# Substitutions in a minibinder against pyridoxamine 5-phosphate oxidase

Our target is pyridoxamine 5-phosphate oxidase.

Target sequence: MASWQEFERQAPALAEVARRLMEGCRGRVLATLRKDGSPRVSGIETIWRDGELWTGSMPRAVKAFDLRRDPRMAIHVASAEPDVEEPSAWEGDVKLAGRAVEVTDPEVLEPFQLPGSDSHLFRIELAKVVWTRIEGDEMGHGRLA

Starting binder: MSEVLESVEADGYRIEAFEGEKEGKKGNKIKIINEEGEVVYEFPVPAERPFTAEQLEKIIAYYDYMSNPNEFLEFVERLAQ

The predicted pose of the binder on its target:
């Protein structure tokens, strides 16, 4: 597993694309595991702060308990559908796989302005990052620290 | 004792709206309930009329999406206008 900062250091061009797509797209999807091992998907917000990638949740959201039980996760982000006349203009999609690890230290939580301390905050650890596009379809992967 | 004014299930949650009070003024009380029947979030909101089922579905969707309770509550208050 690699932190976002370690991933960015190892693959800066891929990290730039991944961040740009995740910040520019409205449909960031998180996959988590239910108690019985079946998949759950949720929309998420992502935050880059202090060289790390974070996601949070409202207090006691079901995705937060999924992650407490099993932190394995994946994130998918797709850019807008390409113009049929210019398919190479499609910016592609990004898939991240790894873990979302809950952070409860009040000192870490404070800068995120999560009132009531009941909100959940997760740091993303990366095992794999893939950028898919139509032409020049080089793919990159995150690295463990 | 309040009665359920409107109730919707979506996205692994059930949401119930009640007639309620906030700081002595008439408003709504919202309860968000998980699949196990537990109230996971509960808040008053100023509102002159009951939320519709469509509005409650939006509240569930944003609750499941968002991370910051203040931003979530601001959304709900704007929706109630």
């Amino acid at each position: 597993m690699a932190s976002w900062q370690e991933f960015e250091r190892q693959a800066p061009a891929l990290a730039e694309v991944a961040r740009r797509l995740m910040e520019g797209c409205r449909g960031r999807v998180l996959a988590t595991l239910r108690k019985d091992g079946s998949p759950r998907v949720s929309g998420i917000e992502t935050i880059w702060r202090d060289g790390e990638l974070w996601t949070g949740s409202m207090p006691r959201a079901v995705k937060a308990f999924d992650l407490r039980r099993d932190p394995r996760m994946a994130i998918h982000v797709a850019s807008a559908e390409p113009d049929v006349e210019e398919p190479s203009a499609w910016e592609g999609d990004v898939k991240l796989a790894g873990r979302a690890v809950e952070v409860t230290d009040p000192e870490v939580l404070e800068p995120f302005q999560l009132p009531g301390s009941d909100s959940h905050l997760f740091r993303i650890e990366l095992a794999k990052v893939v950028w898919t596009r139509i032409e020049g379809d080089e793919m990159g992967h995150g690295r463990l620290a | 004792m309040s009665e359920v004014l409107e109730s919707v299930e979506a996205d692994g949650y059930r949401i119930e709206a009640f007639e309620g009070e906030k700081e002595g003024k008439k408003g709504n009380k919202i309860k968000i309930i998980n699949e196990e029947g537990e109230v996971v979030y509960e808040f008053p909101v100023p509102a002159e009329r009951p939320f519709t089922a469509e509005q409650l579905e939006k509240i569930i969707a944003y609750y499941d999406y968002m991370s910051n309770p203040n931003e979530f509550l601001e959304f709900v208050e704007r929706l109630a206008q």

Every structure and outcome here comes from computation, and none from an assay.

## 1. Y41N, D64W, P69V

We begin with three substitutions. The binder's Y41 and P69 both rest against target M58 and P59, with P69 also reaching P115, and the backbone of binder D64 hydrogen-bonds to target K63.

Checked in silico, Y41N, D64W and P69V look like a major downgrade. The mutant cannot be placed reliably on the target, so we have no contacts to tell us which substitution is responsible.

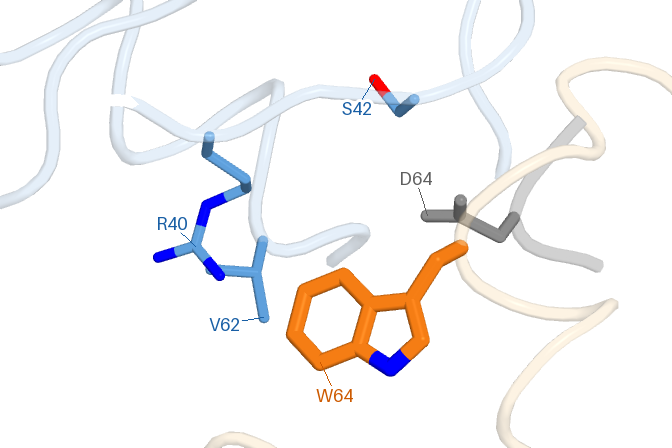
D64W near target R40, S42 and V62, with the old side chain gray, the new one orange and target residues blue. The close-ups each come from a single predicted structure, whose polar contacts are dashed; the text follows the consensus of the predictions, so the two can differ.

## 2. Y62E

Now take Y62, in the binder's first helix, which makes no consistent contact with the target.

Given Y62E, the mutant is expected to surpass the parent sequence in binding. The glutamate forms a salt bridge with target R26, and this pairing of opposite charges probably explains the gain. We carry Y62E forward.

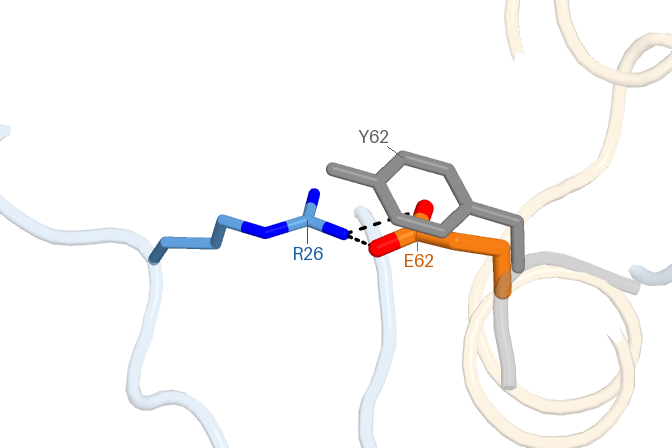
Y62E beside target R26.

## 3. Y13V, E71H, F72V

Binder Y13 lies against target V62 and hydrogen-bonds to its backbone. In the binder's second helix, E71 sits near the like charge of target E45, and F72 touches target M58.

Relative to the parent sequence, Y13V, E71H and F72V make a far poorer predicted binder. No dependable binding arrangement emerges. Losing two aromatic rings may outweigh any relief of charge repulsion.

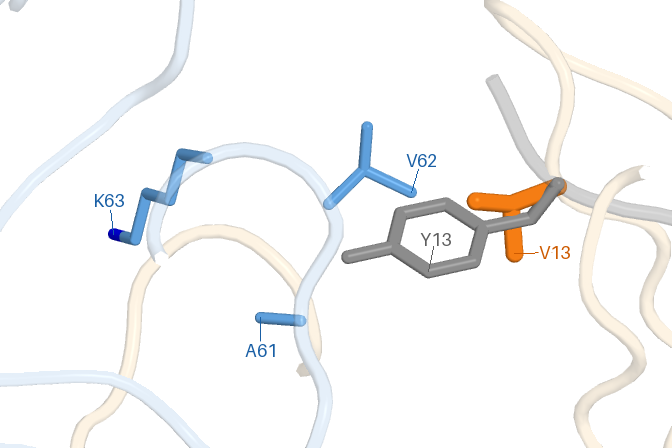
Y13V with target A61, V62 and K63.

## 4. Y41K, P69W, F72L

The binder's Y41, P69 and F72 all converge on target M58, and the first two also meet target P59.

Carrying Y41K, P69W and F72L, the binder forms a modelled interaction far weaker than that of the parent sequence. Its position on the target becomes uncertain. Plausibly, this nonpolar patch cannot accept a new charge and two new shapes at once.

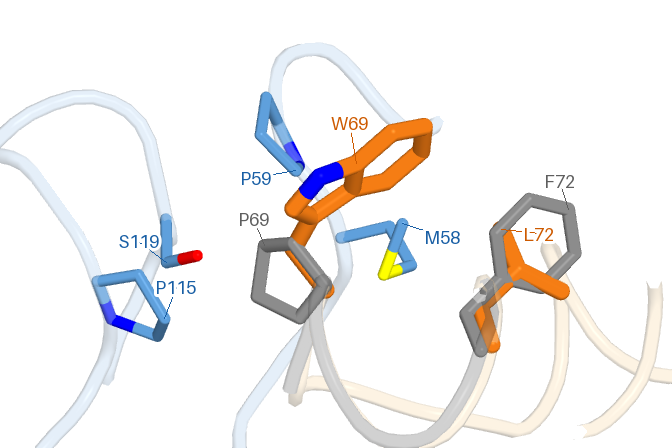
P69W and F72L, laid onto the parent's pose, with target M58, P59 and P115.

## 5. P69K

Here we change only binder P69, which touches target M58, P59 and P115.

Once P69K is made, the predicted interaction is undermined. Lysine keeps the contacts with M58 and P115 but loses P59. A compact, rigid proline probably suits the start of this helix, and these nonpolar neighbours, better than a flexible, charged chain.

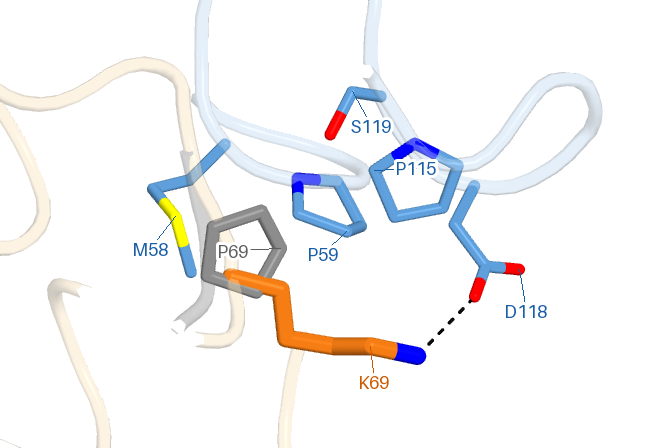
P69K among target M58, P59 and P115.

## 6. Y63W, Y65H, F72Y

Binder Y63 touches target M58 and A61 and hydrogen-bonds to the P59 backbone. Binder Y65 lies along target R26 and G43 to E45, hydrogen-bonding to R28 and the I44 backbone. Binder F72 meets target M58.

Predicted affinity after Y63W, Y65H and F72Y is reduced. W63 keeps only M58, H65 bonds to target R26 in place of R28 and covers less of the loop, and Y72 stays on M58. The lost hydrogen bond to target P59 is one possible cause among several.

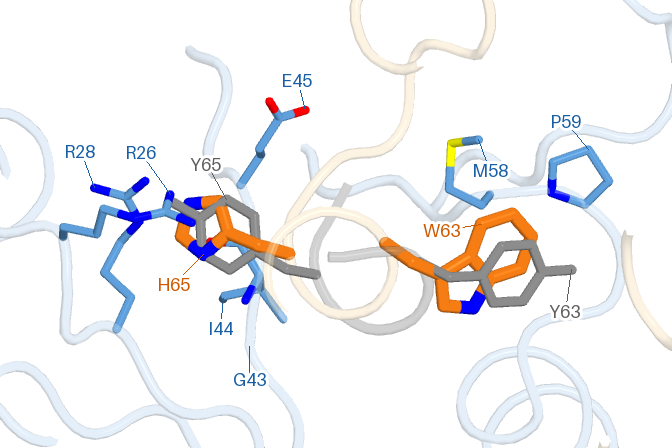
Y65H and Y63W with target R26, R28, I44, M58 and P59.

## 7. M66E, N70Q, E71D

Binder M66 pairs backbone to backbone with target M58. Nearby, binder N70 grazes target P115, and E71 sits close to target E45.

Checked in silico, M66E, N70Q and E71D look like a severe downgrade. E66 keeps the backbone pairing but brings a negative charge up to target E45, and binder S67 loses its backbone hydrogen bond to that residue. Q70 and D71 make no lasting contact. Repulsion from E45 is a likely contributor.

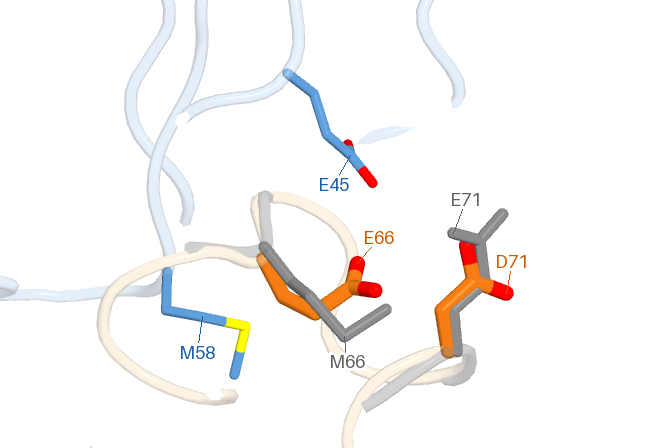
M66E and E71D with target E45 and M58.

## 8. Y13M, Y65W, N70Y

Recall that binder Y13 holds target V62, Y65 hydrogen-bonds to target R28, and N70 only brushes target P115.

Given Y13M, Y65W and N70Y, we expect binding to fall far short of the parent sequence. Y70 settles against P115, but M13 loses the hydrogen bond to V62 and W65 loses the one to R28. Binder D64 also gives up its hydrogen bond to target S42. The added packing apparently cannot repay these losses.

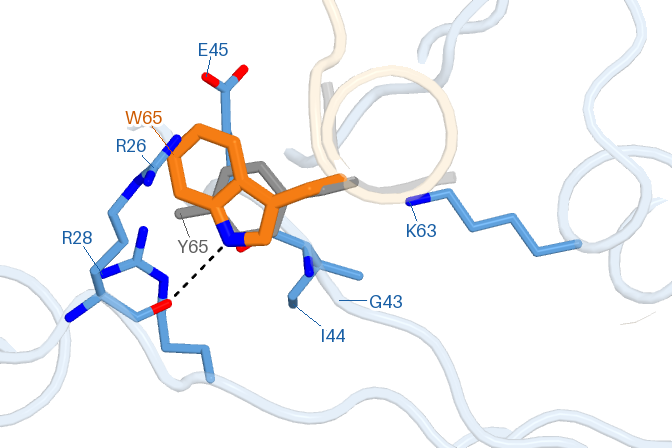
Y65W with target R26, R28, G43, I44 and E45.

## 9. D11V, Y41I, M66W

Binder D11 is just within reach of target R40 and V62. Binder Y41 covers target M58 and P59, and M66 makes its backbone bond to M58.

Relative to the parent sequence, D11V, Y41I and M66W make a much poorer binder in the prediction. V11 remains marginal, and W66 keeps the backbone bond while leaning on target E45 and M58. I41, however, falls out of steady contact, suggesting that isoleucine lacks the reach of an aromatic ring.

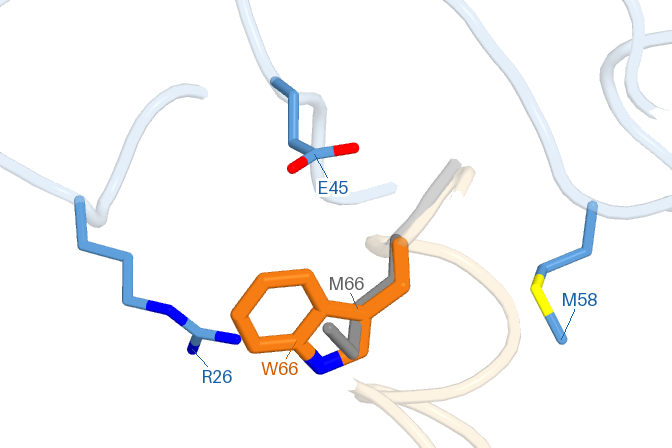
M66W with target R26, E45 and M58.

## 10. Y13D, Y41L, S67Y

Along with binder Y13 on target V62 and Y41 on target M58 and P59, we now change S67. This small binder residue hydrogen-bonds with target E45, G56, S57 and S119.

Carrying Y13D, Y41L and S67Y, the binder forms a weaker computed interaction than the parent sequence does. D13 and L41 hardly reach their partners. Y67 keeps the bonds made by its backbone, but trades the others for packing that extends to target I47, L114 and L121. Either that trade or the two lost rings could account for the decline.

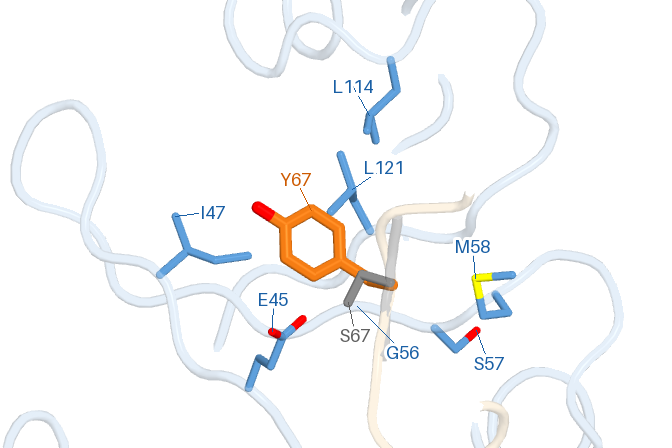
S67Y with target E45, I47, G56, S57, L114 and L121.

## 11. Y13L, D64F, N68E

In the parent sequence, D64 hydrogen-bonds to target S42 and, through its backbone, to target K63. Binder Y13 holds target V62, while N68 skims target M58 and Q113 to P115.

Once Y13L, D64F and N68E are made, the predicted interaction is badly undermined. We get no trustworthy pose to inspect. Neither leucine nor phenylalanine offers a side-chain hydrogen bond, which may be part of the reason.

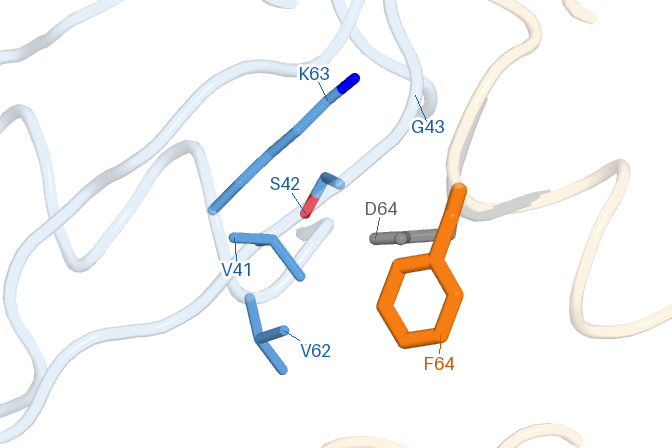
D64F, laid onto the parent's pose, with target S42, G43, V62 and K63.

## 12. Y13W, D64Y, N68M

We stay with the same binder positions: Y13 on target V62, D64 on target S42 and K63, and the lightly engaged N68.

Computed affinity after Y13W, D64Y and N68M is sharply reduced. Again the binder has no clear placement. Tryptophan and tyrosine can both hydrogen-bond, so size, geometry or charge may matter here too.

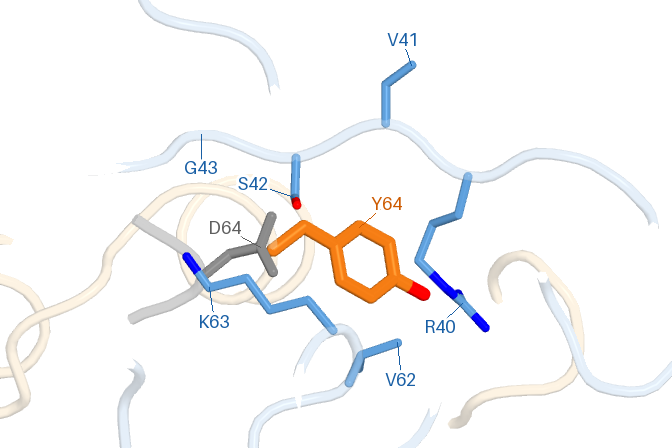
D64Y with target R40, S42, V62 and K63.

## 13. E35A, Y63R, E71D

Binder E35 forms a salt bridge with target R40, Y63 engages target M58, P59 and A61, and E71 lies near target E45.

Checked in silico, E35A, Y63R and E71D look like a large downgrade. The complex is too uncertain for us to read contacts. Removing a salt bridge and a well-placed ring together is a plausible cause.

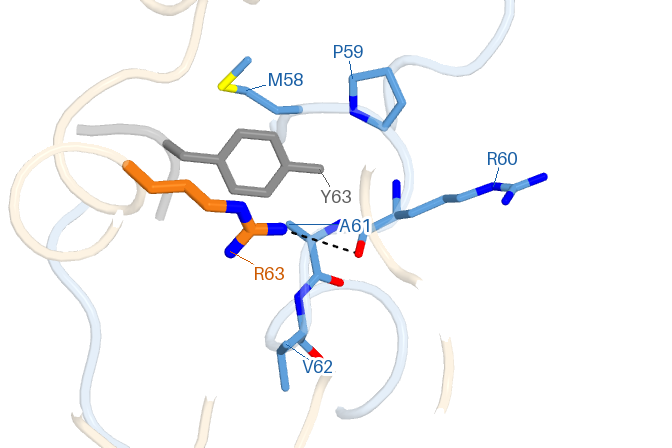
Y63R with target M58, P59 and A61.

## 14. E38I, N68D, E71N

Binder E38 has no regular partner, N68 lightly touches target M58 and Q113 to P115, and E71 still faces the negative charge of target E45.

Given E38I, N68D and E71N, the mutant is expected to bind better than the parent sequence. D68 rests on target P115, while I38 and N71 make no stable contact. Relief of the repulsion at E45 is a reasonable explanation, though no mutant isolates it. We carry all three substitutions forward.

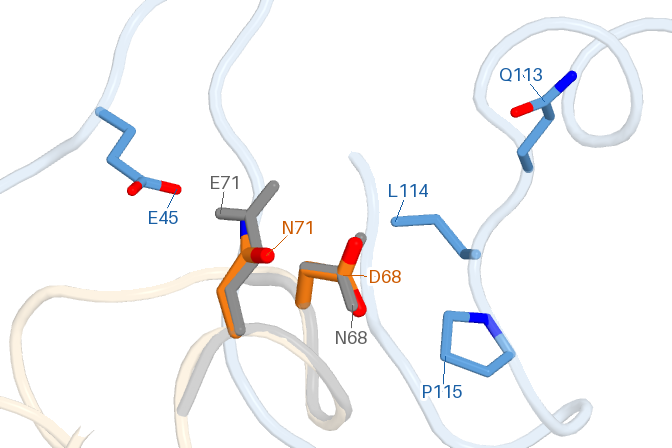
N68D and E71N with target E45, Q113, L114 and P115.

## 15. V40A, Y41F, Y65R

Binder V40 touches target R60 and bonds to it through the backbone, and Y41 covers target M58 and P59. Binder Y65 hydrogen-bonds to target R28 and lies along G43 to E45.

Relative to the parent sequence, V40A, Y41F and Y65R make a better predicted binder. A40 keeps its hold on R60, F41 keeps a ring on P59, and R65 forms a salt bridge with target E45 while still touching G43 and I44. That charge pair may drive the gain, but the three substitutions come together, and all are kept.

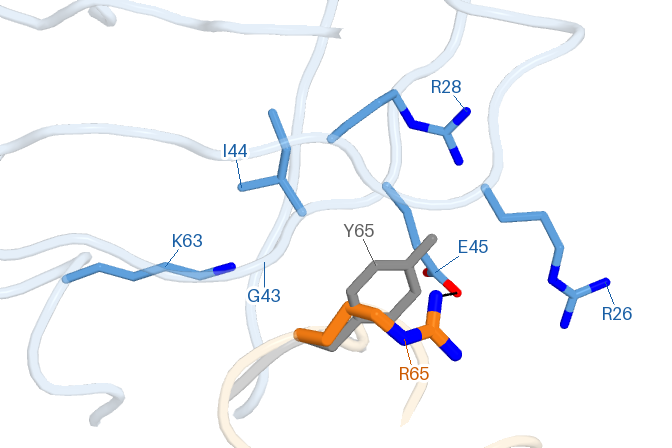
Y65R with target R28, G43, I44 and E45.

## 16. G12E, D64E, D68Y

Binder G12 is at the fringe of target R40 and V62, and D64 hydrogen-bonds to target S42 and K63. Binder D68 now only grazes target E45, M58 and P115.

Carrying G12E, D64E and D68Y, the binder forms a weaker modelled interaction than the parent sequence does. E12 gains a salt bridge with target R40 and Y68 reaches target I47 and L114. However, E64 loses the hydrogen bond to S42, and binder E36 and I38 come away from target F65. These losses seem to outweigh the new contacts.

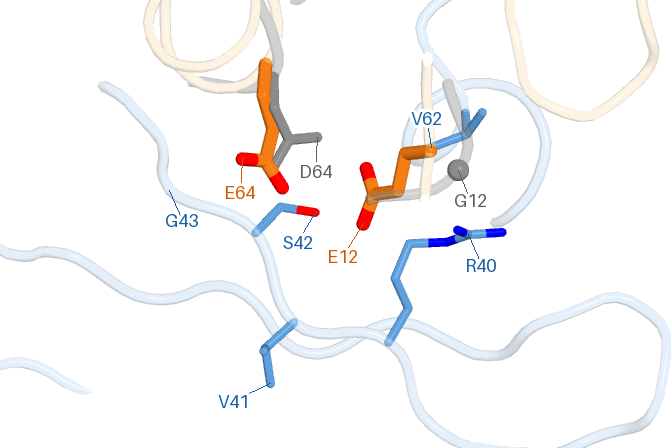
D64E and G12E with target R40, S42 and V62.

## What this target wants from a binder

The best design is mutant 15, which carries E38I, V40A, Y41F, Y62E, Y65R, N68D and E71N. It is predicted to bind far better than the starting binder, with a confidently modelled interface.

Final binder: MSEVLESVEADGYRIEAFEGEKEGKKGNKIKIINEEGIVAFEFPVPAERPFTAEQLEKIIAEYDRMSDPNNFLEFVERLAQ

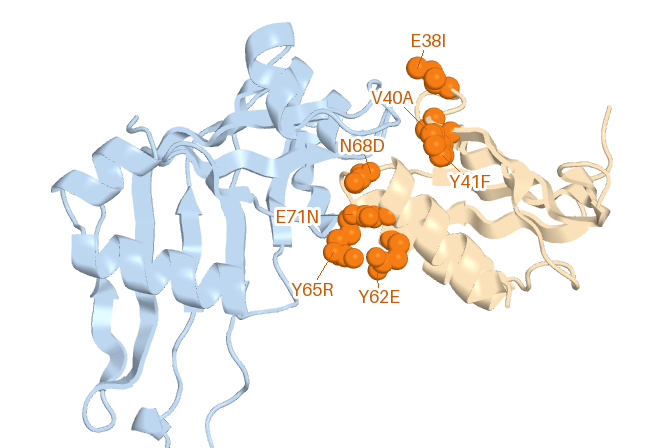
The final complex, with the target pale blue, the binder pale orange and side chains that differ from the start as orange spheres.

So what do the predictions favor? First, they favor rings around the target loop from M58 to V62: tyrosine at binder positions 13 and 63, where it both packs and hydrogen-bonds to the target backbone, an aromatic residue at 41, phenylalanine at 72 and proline at 69.

Second, they favor short polar side chains at binder 64 and 67, with aspartate facing target S42 and serine facing target E45 and G56. Between them, binder M66 pairs with the backbone of target M58.

Third, they favor complementary charge. Near target E45, that means arginine at binder 65 and neutral residues at 66 and 71. Binder E35 and E36 pair with target R40 and K35. Glutamate at binder 62 also helps, although its bridge to target R26 is not among the final design's contacts.

The predictions argue against aromatic bulk at binder 64, an acid at 66, lysine at 69, and giving up the rings at 13, 41 or 63. Only Y62E and P69K are tested alone, so the other preferences are inferences from substitutions made together.